Target, a DUF1877 family protein from Streptomyces: MGIAFVMRRVESDAYERMTAEGFLDEFKREERGVGETWDVLARILAHGFIESPHTHALAILGGSAVPGVEKSRARILSPAEVVAASGLLNVFIDKVIEWRHEQLDFTGAQGVGADGAPVISVDDCVRAFRRLRKFYGKAAIHGEGMVLLFAEAPSSTEEAR

Starting minibinder: MSKAELRALLARLLEDAPDDPRSQRRMYREMRRLLSDLWDRARDDDDDDDDDGRVTLADIDEMLVEFLRAAYARFRRRQRR

The two are predicted to dock like this:
């Protein structure tokens, strides 16, 4: 049992309303999950610096609070932030994901075994990364915002819609 | 290509980056292709403790961190109207 990560594309006017009025479930365009892989992947994107100002894992660890919702449960990125996140993801190559999966210490991350080694495979990380990059790219082209959702149960996180 | 030359190239690419999202995305994809080629070359040419200034896999990874940090900082500055 773990925390699942889901992304939702939202139109720019839905983004504006949510930041002003609070979470609105009815205005999603599409949603996509990467399951429980998000924590290991975020550490890979951030080069392990998830608690510092080293914030290039914007796609997973970014976003602002939505009124009335705990920031740990939901965050929202503006269309401009989505474009920035997409750009940062576009610089990565799969080989860097693989390199960091091998090189980094994932102690304390979700999906990591007792010895600190990731239970989540490098292949799972590459697949999740490609899904993340593609989804952000789609949102960026359409000038959309992105809602980030973190939910404990159910563990099925691959709801594409 | 040396470490210093690579750093200068990445800094110049970021400085010259277009503001519109489509052009920025295209530029970042071009940069990804360049980095992939450099990565493959560094992997194939990685001699132990070579001090001739050749770019290693670790060097590319470090410079990627630096570039992403600078790119995000640039975004934050431009977002403040």
């Amino acid at each position: 049992m773990g925390i699942a990560f889901v992304m939702r594309r939202v139109e720019s006017d839905a983004y504006e309303r949510m930041t002003a009025e609070g979470f609105l479930d009815e205005f999603k365009r599409e949603e996509r999950g990467v399951g429980e892989t998000w924590d290991v992947l975020a550490r890979i994107l951030a080069h392990g610096f998830i608690e510092s100002p080293h914030t290039h894992a914007l796609a997973i660890l970014g976003g602002s609070a939505v009124p009335g919702v705990e920031k740990s449960r939901a965050r929202i990125l503006s269309p401009a932030e989505v474009v920035a996140a997409s750009g940062l993801l576009n610089v990565f190559i799969d080989k860097v994901i693989e390199w960091r999966h091998e090189q980094l210490d994932f102690t304390g991350a979700q999906g990591v075994g007792a010895d600190g080694a990731p239970v989540i495979s490098v292949d799972d990380c590459v697949r999740a990364f490609r899904r993340l990059r593609k989804f952000y790219g789609k949102a960026a082209i359409h000038g959309e915002g992105m809602v980030l959702l973190f939910a404990e149960a159910p563990s099925s996180t691959e709801e594409a819609r | 290509m040396s470490k210093a030359e690579l750093r200068a190239l990445l800094a110049r690419l970021l400085e010259d980056a277009p503001d519109d999202p489509r052009s920025q995305r295209r530029m970042y994809r071009e940069m990804r292709r360049l980095l992939s080629d450099l990565w493959d070359r560094a992997r194939d040419d990685d001699d132990d403790d070579d001090d001739d200034g050749r770019v290693t896999l670790a060097d590319i990874d470090e410079m990627l961190v630096e570039f992403l940090r600078a790119a995000y900082a640039r975004f934050r500055r431009r977002q403040r109207r």

Nothing here is measured in a lab: every structure and every effect is a computational prediction.

## Design 1: Q24F/Y72L

In the starting binder, which is the first baseline, Gln24 on helix 2 has no stable contact, while Tyr72 on helix 4 rests against target loop residues Thr55 and Leu58. The binder bearing Q24F/Y72L is predicted to underperform the baseline. Phe24 finds no lasting partner, and Leu72 shifts to target His54. The backbone at binder positions 65 and 69 gains hydrogen bonds to target His56, but these may not make up for the lost ring packing. Neither substitution is kept.

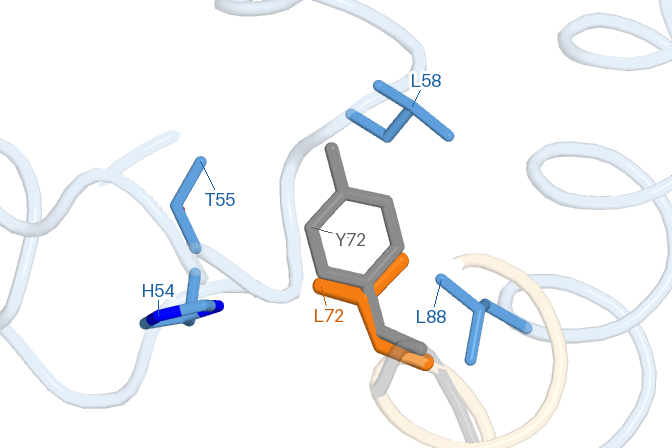
Y72L, with the old side chain in gray, the new one in orange, and target His54, Thr55, Leu58 and Leu88 in blue. Only one of the repeated predictions is pictured each time, with dashes for its possible hydrogen bonds; only those that persist from model to model count as bonds in the text.

## Design 2: R32H/S36L/D61Q

Binder Arg32 hydrogen-bonds to the backbone of target Asn90 and lies along Asn90 to Ile93, and binder Ser36 touches target Ile93. On helix 4, Asp61 hydrogen-bonds to target His47 and Trp99 and forms a salt bridge with Arg100. When introduced into this binder, R32H/S36L/D61Q severely impairs predicted binding. No reliable complex emerges. Losing arginine's reach and aspartate's charge together is a plausible cause, though the effects cannot be separated.

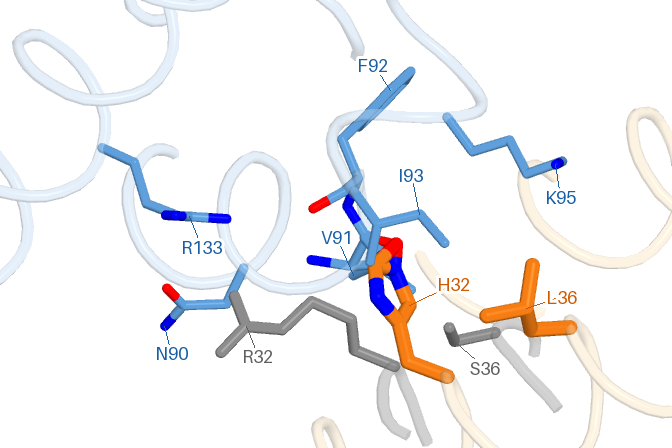
R32H and S36L beside target Asn90, Val91, Phe92, Ile93, Lys95 and Arg133.

## Design 3: S36Y/R69H/F75K

Binder Ser36 sits against target Ile93, Arg69 has no regular partner, and Phe75 covers target Ala80, Glu81 and Ala84. Introducing S36Y/R69H/F75K is expected to lower binding sharply. The binder cannot be placed with confidence. Tyrosine may be too bulky beside Ile93, and lysine may suit the target's alanine-rich helix face poorly, even with Glu81 nearby.

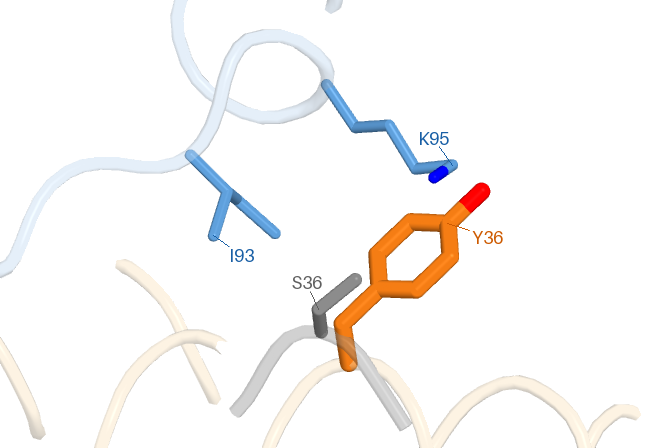
S36Y near target Ile93 and Lys95, with the variant superimposed on the baseline pose.

## Design 4: L35R/L57P/Q79L

Binder Leu35 grazes target Val91 and Ile93, Leu57 leans on target Trp99, and Gln79 makes no persistent contact. The binder bearing L35R/L57P/Q79L is predicted to fall far short of the baseline. Its docking is unresolved. Arginine brings charge to a nonpolar patch, while proline could disturb helix 4 and give up the packing on Trp99.

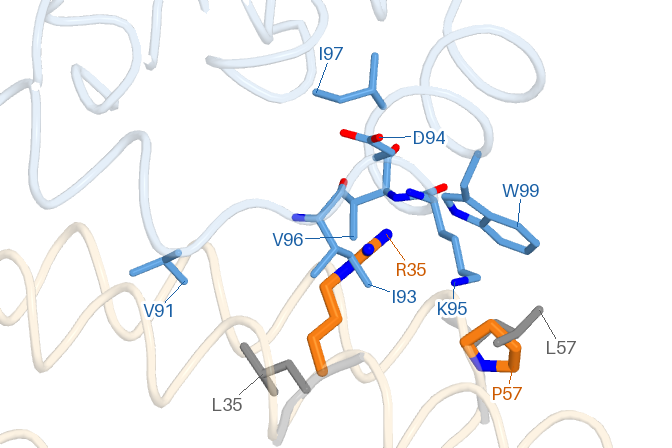
L35R and L57P, overlaid on the baseline pose, near target Val91, Ile93, Lys95, Val96 and Trp99.

## Design 5: P21F/Y72W

Binder Pro21, on helix 2, touches target Val83, and Tyr72 meets target Thr55 and Leu58. When introduced into this binder, P21F/Y72W has essentially no effect on predicted binding. Phe21 additionally reaches target Ala140 and Ile141, while Trp72 keeps tyrosine's partners and adds Ala84. Both sites appear to have room for large rings, but the extra contact brings no evident benefit, and the baseline stays.

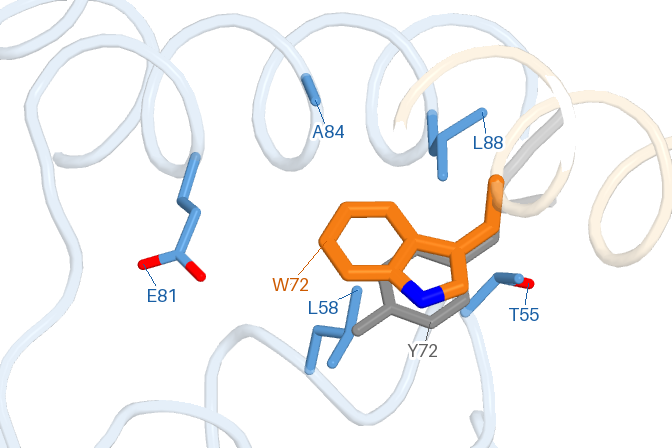
Y72W with target Thr55, Leu58, Glu81, Ala84 and Leu88.

## Design 6: L64E/Q79G

Binder Leu64 nestles among target Val91, Phe92 and Val96, whereas Gln79 has no fixed partner. Introducing L64E/Q79G is expected to lower binding greatly. No trustworthy pose results. The likelier cause is Glu64, since burying a carboxylate among hydrophobic side chains is costly, although glycine could also loosen helix 4.

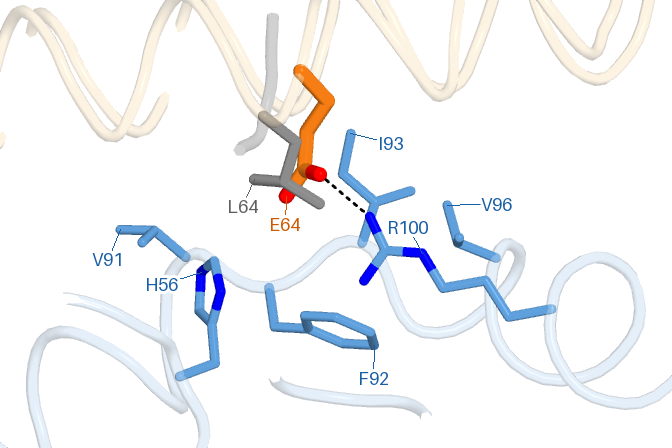
L64E among target His56, Val91, Phe92, Ile93, Val96 and Arg100.

## Design 7: R25W/L35D/A71P

Binder Arg25 lies against target Ile141, Leu35 brushes target Val91 and Ile93, and Ala71 only skims target Leu88. The binder bearing R25W/L35D/A71P is predicted to do much worse than the baseline. The model settles on no dependable arrangement. As in design 4, a charge at position 35 coincides with a proline in helix 4, so either could be responsible, as could the bulky tryptophan.

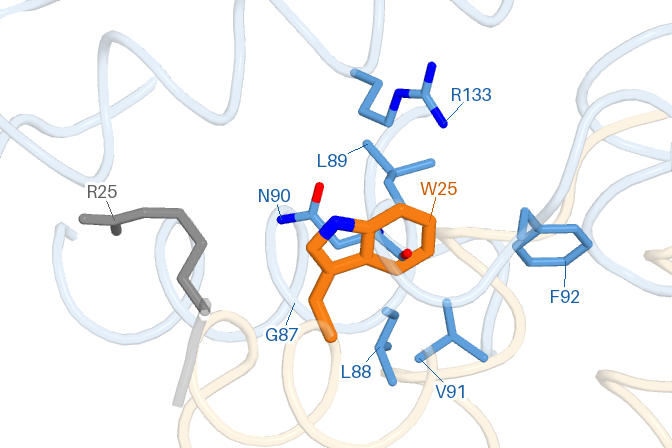
R25W with target Gly87 to Phe92 and Arg133, the variant placed on the baseline pose.

## Design 8: R32M/L68I

Binder Arg32 spans target Asn90 to Ile93 and bonds to the Asn90 backbone, despite the like charge of nearby target Arg133. Binder Leu68 fits among target His56, Leu88, Val91 and Phe92. When introduced into this binder, R32M/L68I impairs predicted binding. Met32 retains only Phe92 and Ile93 and cannot donate the hydrogen bond. Ile68 keeps His56 and Leu88 but trades Val91 and Phe92 for Thr55. Both positions thus let go of Val91, which probably outweighs the packing gained elsewhere.

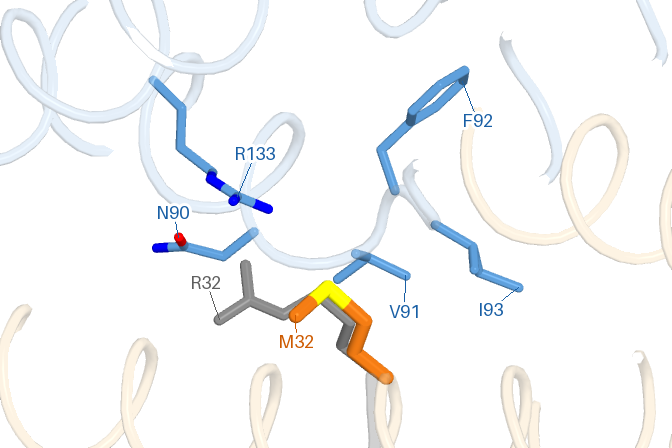
R32M alongside target Asn90, Val91, Phe92, Ile93 and Arg133.

## Design 9: L35Y/D61F

Binder Leu35 is in marginal contact with target Val91 and Ile93, and Asp61 makes polar links to target His47, Trp99 and Arg100. Introducing L35Y/D61F is expected to lower binding steeply. No credible complex is obtained. Phenylalanine can supply neither the salt bridge nor the hydrogen bonds, which echoes the loss of Asp61 in design 2, but Tyr35 may contribute too.

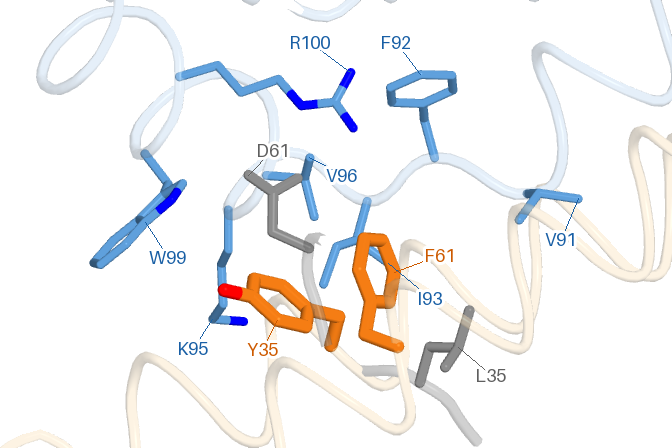
D61F and L35Y, mapped onto the baseline pose, with target Val91, Phe92, Ile93, Lys95, Val96, Trp99 and Arg100.

## Design 10: V65N/R69T/Y72L

On binder helix 4, Val65 touches target His47, Arg69 has no settled contact, and Tyr72 rests on target Thr55 and Leu58. The binder bearing V65N/R69T/Y72L is predicted to perform like the baseline. Asn65 moves against target His56, Thr69 hydrogen-bonds to it, and both Leu72 and binder Arg76 engage target His54. Meanwhile, Asp61 loses its bond to target Trp99, and Leu68 parts from target Val91. Gains and losses seem to cancel, and nothing is carried forward.

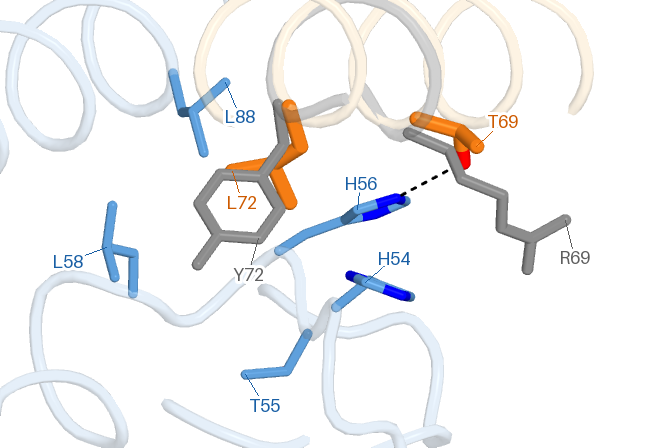
Y72L and R69T next to target His54, Thr55, His56, Leu58 and Leu88.

## Design 11: Y28A/V65N

Binder Tyr28, on helix 2, lies over target Gly87 and Val91, and Val65 abuts target His47. When introduced into this binder, Y28A/V65N improves predicted binding. Ala28 touches target Asn90, while Asn65 keeps His47 and hydrogen-bonds to His56. Binder Pro21 also reaches target Ala140 and Ile141, and Tyr72 reaches His56. A small residue may let helix 2 settle more comfortably, and an amide may suit the histidines, though neither is tested alone. This design becomes the baseline.

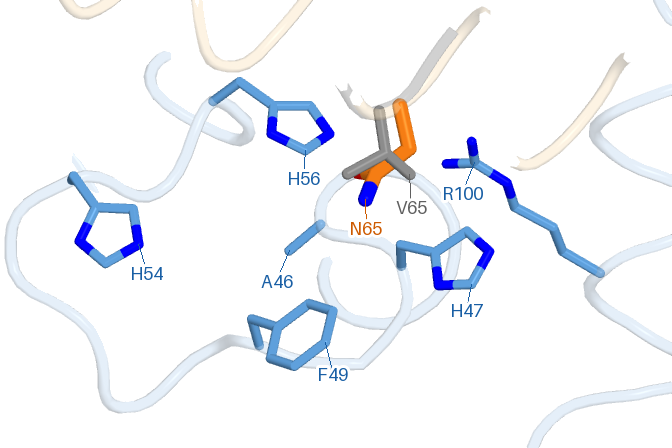
V65N with target Ala46, His47, Phe49, His54, His56 and Arg100.

## Design 12: A58P/Y72L

Binder Ala58 just brushes target Trp99, and Tyr72 now contacts target His54, Thr55, His56, Leu58 and Leu88. Introducing A58P/Y72L is expected to leave binding intact. Pro58 packs against Trp99, whereas Leu72 holds only the histidines. As in design 10, the tyrosine ring appears dispensable, so Y72L alone is an unconvincing explanation for design 1. Neither substitution is adopted.

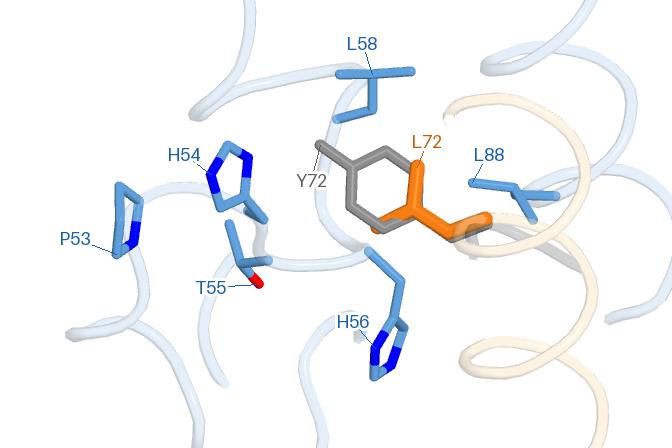
Y72L beside target Pro53, His54, Thr55, His56, Leu58 and Leu88.

## Design 13: R32E/R69Q/F75L

Binder Arg32 bonds to the target Asn90 backbone and lines Val91 to Ile93. Arg69 grazes target Phe49 and His56, and Phe75 covers target Ala80, Glu81 and Ala84. The binder bearing R32E/R69Q/F75L is predicted to trail the baseline by a wide margin. Glu32 keeps only Ile93, Leu75 keeps only Ala84, and Gln69 hardly meets His56. Binder Leu64 also loses target Phe92, and Asn65 its bond to His56. Arginine's reach and hydrogen bond probably matter more than relieving repulsion from target Arg133, though Leu75 may share the blame.

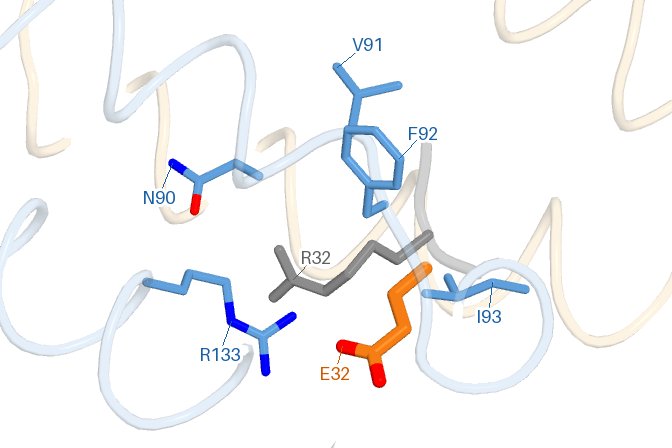
R32E near target Asn90, Val91, Phe92, Ile93 and Arg133.

## Design 14: L35V/L68Q

Binder Leu35 now rests on target Ile93, and Leu68 sits among target His56, Leu88, Val91 and Phe92. When introduced into this binder, L35V/L68Q makes little difference to predicted binding. Val35 preserves the Ile93 contact. Gln68 retains all of leucine's partners and hydrogen-bonds to the Leu88 backbone, while binder Arg76 bonds to the backbone of target Pro53. The pocket seems to accept a neutral polar group that fills it and finds a partner. The baseline is unchanged.

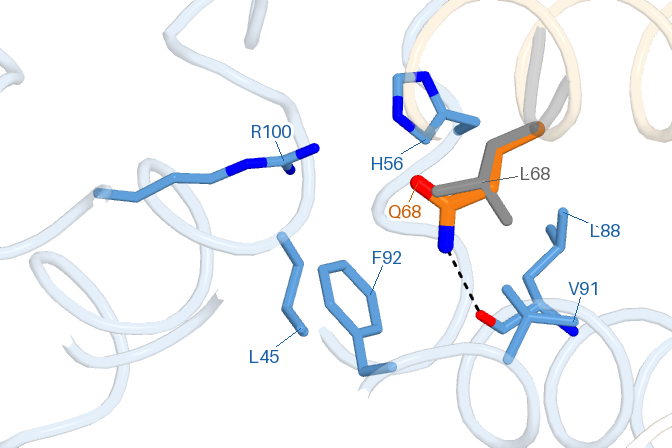
L68Q surrounded by target Leu45, His56, Leu88, Val91, Phe92 and Arg100.

## Design 15: A28M/R43N/L64D

Binder Ala28 touches target Asn90, Arg43 lies near the similarly charged target Lys95, and Leu64 fills the space by target Val91, Phe92 and Val96. Introducing A28M/R43N/L64D is expected to lower binding drastically. The binder's placement becomes uncertain. Together with design 6, this suggests that the hydrophobic patch rejects an acid at position 64, and any benefit from removing the Arg43 charge is hidden.

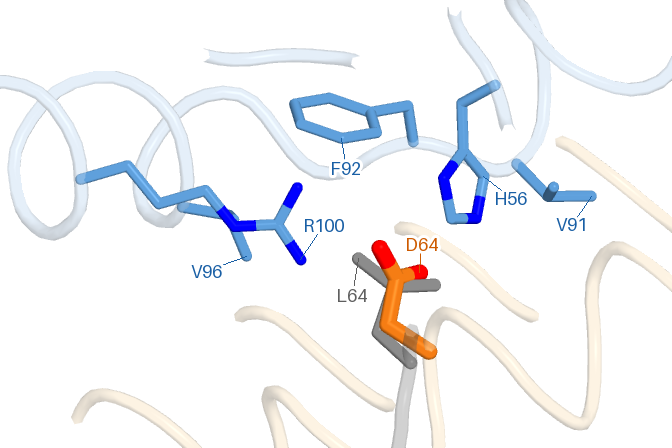
L64D among target His56, Val91, Phe92, Val96 and Arg100.

## Design 16: L35Y/L68A

Binder Leu35 contacts target Ile93, and Leu68 occupies the pocket formed by target His56, Leu88, Val91 and Phe92. The binder bearing L35Y/L68A is predicted to underperform the baseline. Tyr35 adds Val91, but Ala68 touches only Thr55 and His56. Contacts rearrange elsewhere, with binder Ser36 bonding to target Lys95 and Arg32 leaving Val91. An underfilled pocket is the likely cost, consistent with Ile68 withdrawing from Val91 and Phe92 in design 8, although Tyr35 is not ruled out.

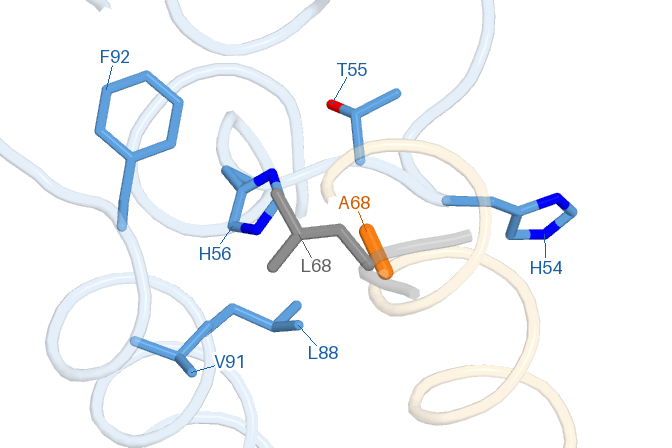
L68A with target His54, Thr55, His56, Leu88, Val91 and Phe92.

## Design 17: Q24F/L35V/F75M

Binder Gln24 skims target Val83 and Gly87, Leu35 meets target Ile93, and Phe75 lies on target Ala80, Glu81 and Ala84. When introduced into this binder, Q24F/L35V/F75M improves predicted binding. Phe24 lies across target Gly87 and Leu88, flexible Met75 contacts Ala84 and Leu88, and Val35 keeps Ile93. Binder Arg25 gains a hydrogen bond to target Ser86, Pro21 shifts from target Ala140 and Ile141 to Ala84, and Asn65 loses its bond to His56.

Better coverage of Leu88 plausibly explains the gain, though no substitution is isolated. Phe24 found no partner in design 1, so it may need the room left by Y28A or the change at position 75. All three substitutions are kept.

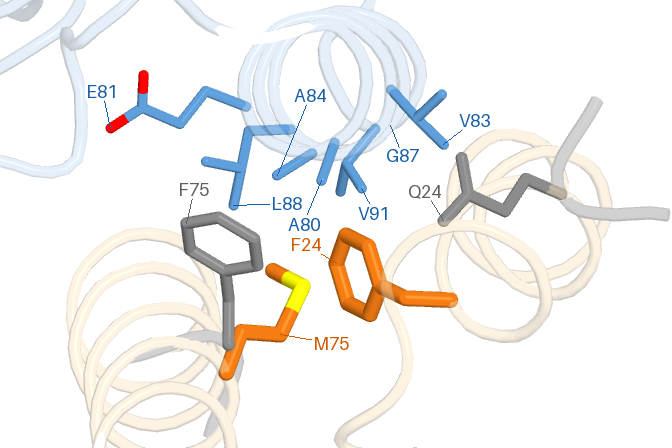
F75M and Q24F against target Ala80, Glu81, Val83, Ala84, Gly87, Leu88 and Val91.

## What the target asks of a binder

The best design carries Q24F/Y28A/L35V/V65N/F75M and is predicted to bind far better than the start, with a confidently modelled interface.

Final sequence: MSKAELRALLARLLEDAPDDPRSFRRMAREMRRLVSDLWDRARDDDDDDDDDGRVTLADIDEMLNEFLRAAYARMRRRQRR

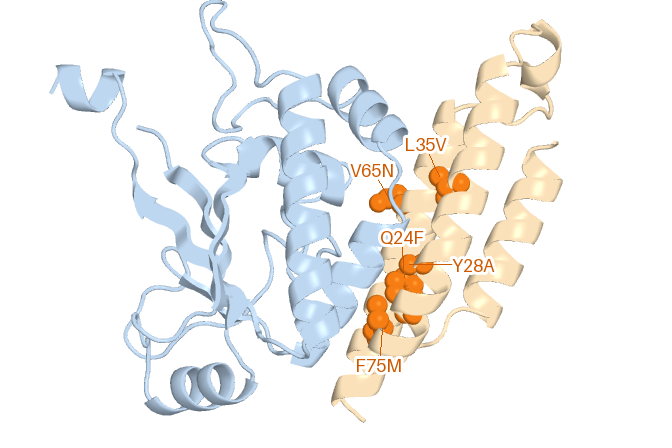
The final complex, with the target in pale blue, the binder in pale orange and the substituted side chains as orange spheres.

The predictions favor binder helices 2 and 4 enclosing the target's largely hydrophobic stretch from Leu88 to Val96. At the center, they favor leucine at binder position 64 and a pocket-filling leucine or glutamine at 68. Binder Met31, Val35, Trp39 and Leu57 extend the nonpolar cover over target Val91, Ile93 and Trp99. The favored polar anchors are binder Arg32, reaching the target Asn90 backbone, and Asp61, pairing with target Arg100 and His47.

Along the target helix bearing Ala84, Gly87 and Leu88, the preferred combination is an aromatic ring at binder position 24, a small residue at 28 and methionine at 75. The target's His54 to Leu58 loop looks more forgiving: asparagine fits at binder position 65, and 72 can take tyrosine, tryptophan or, in some settings, leucine.

Since every design combines substitutions, the warnings are inferences. The predictions disfavor acids at binder position 64, charges at 35, alanine or isoleucine at 68, lysine or leucine at 75, and replacing Arg32 or Asp61. Proline is tolerated at 58 but suspect at 57 and 71.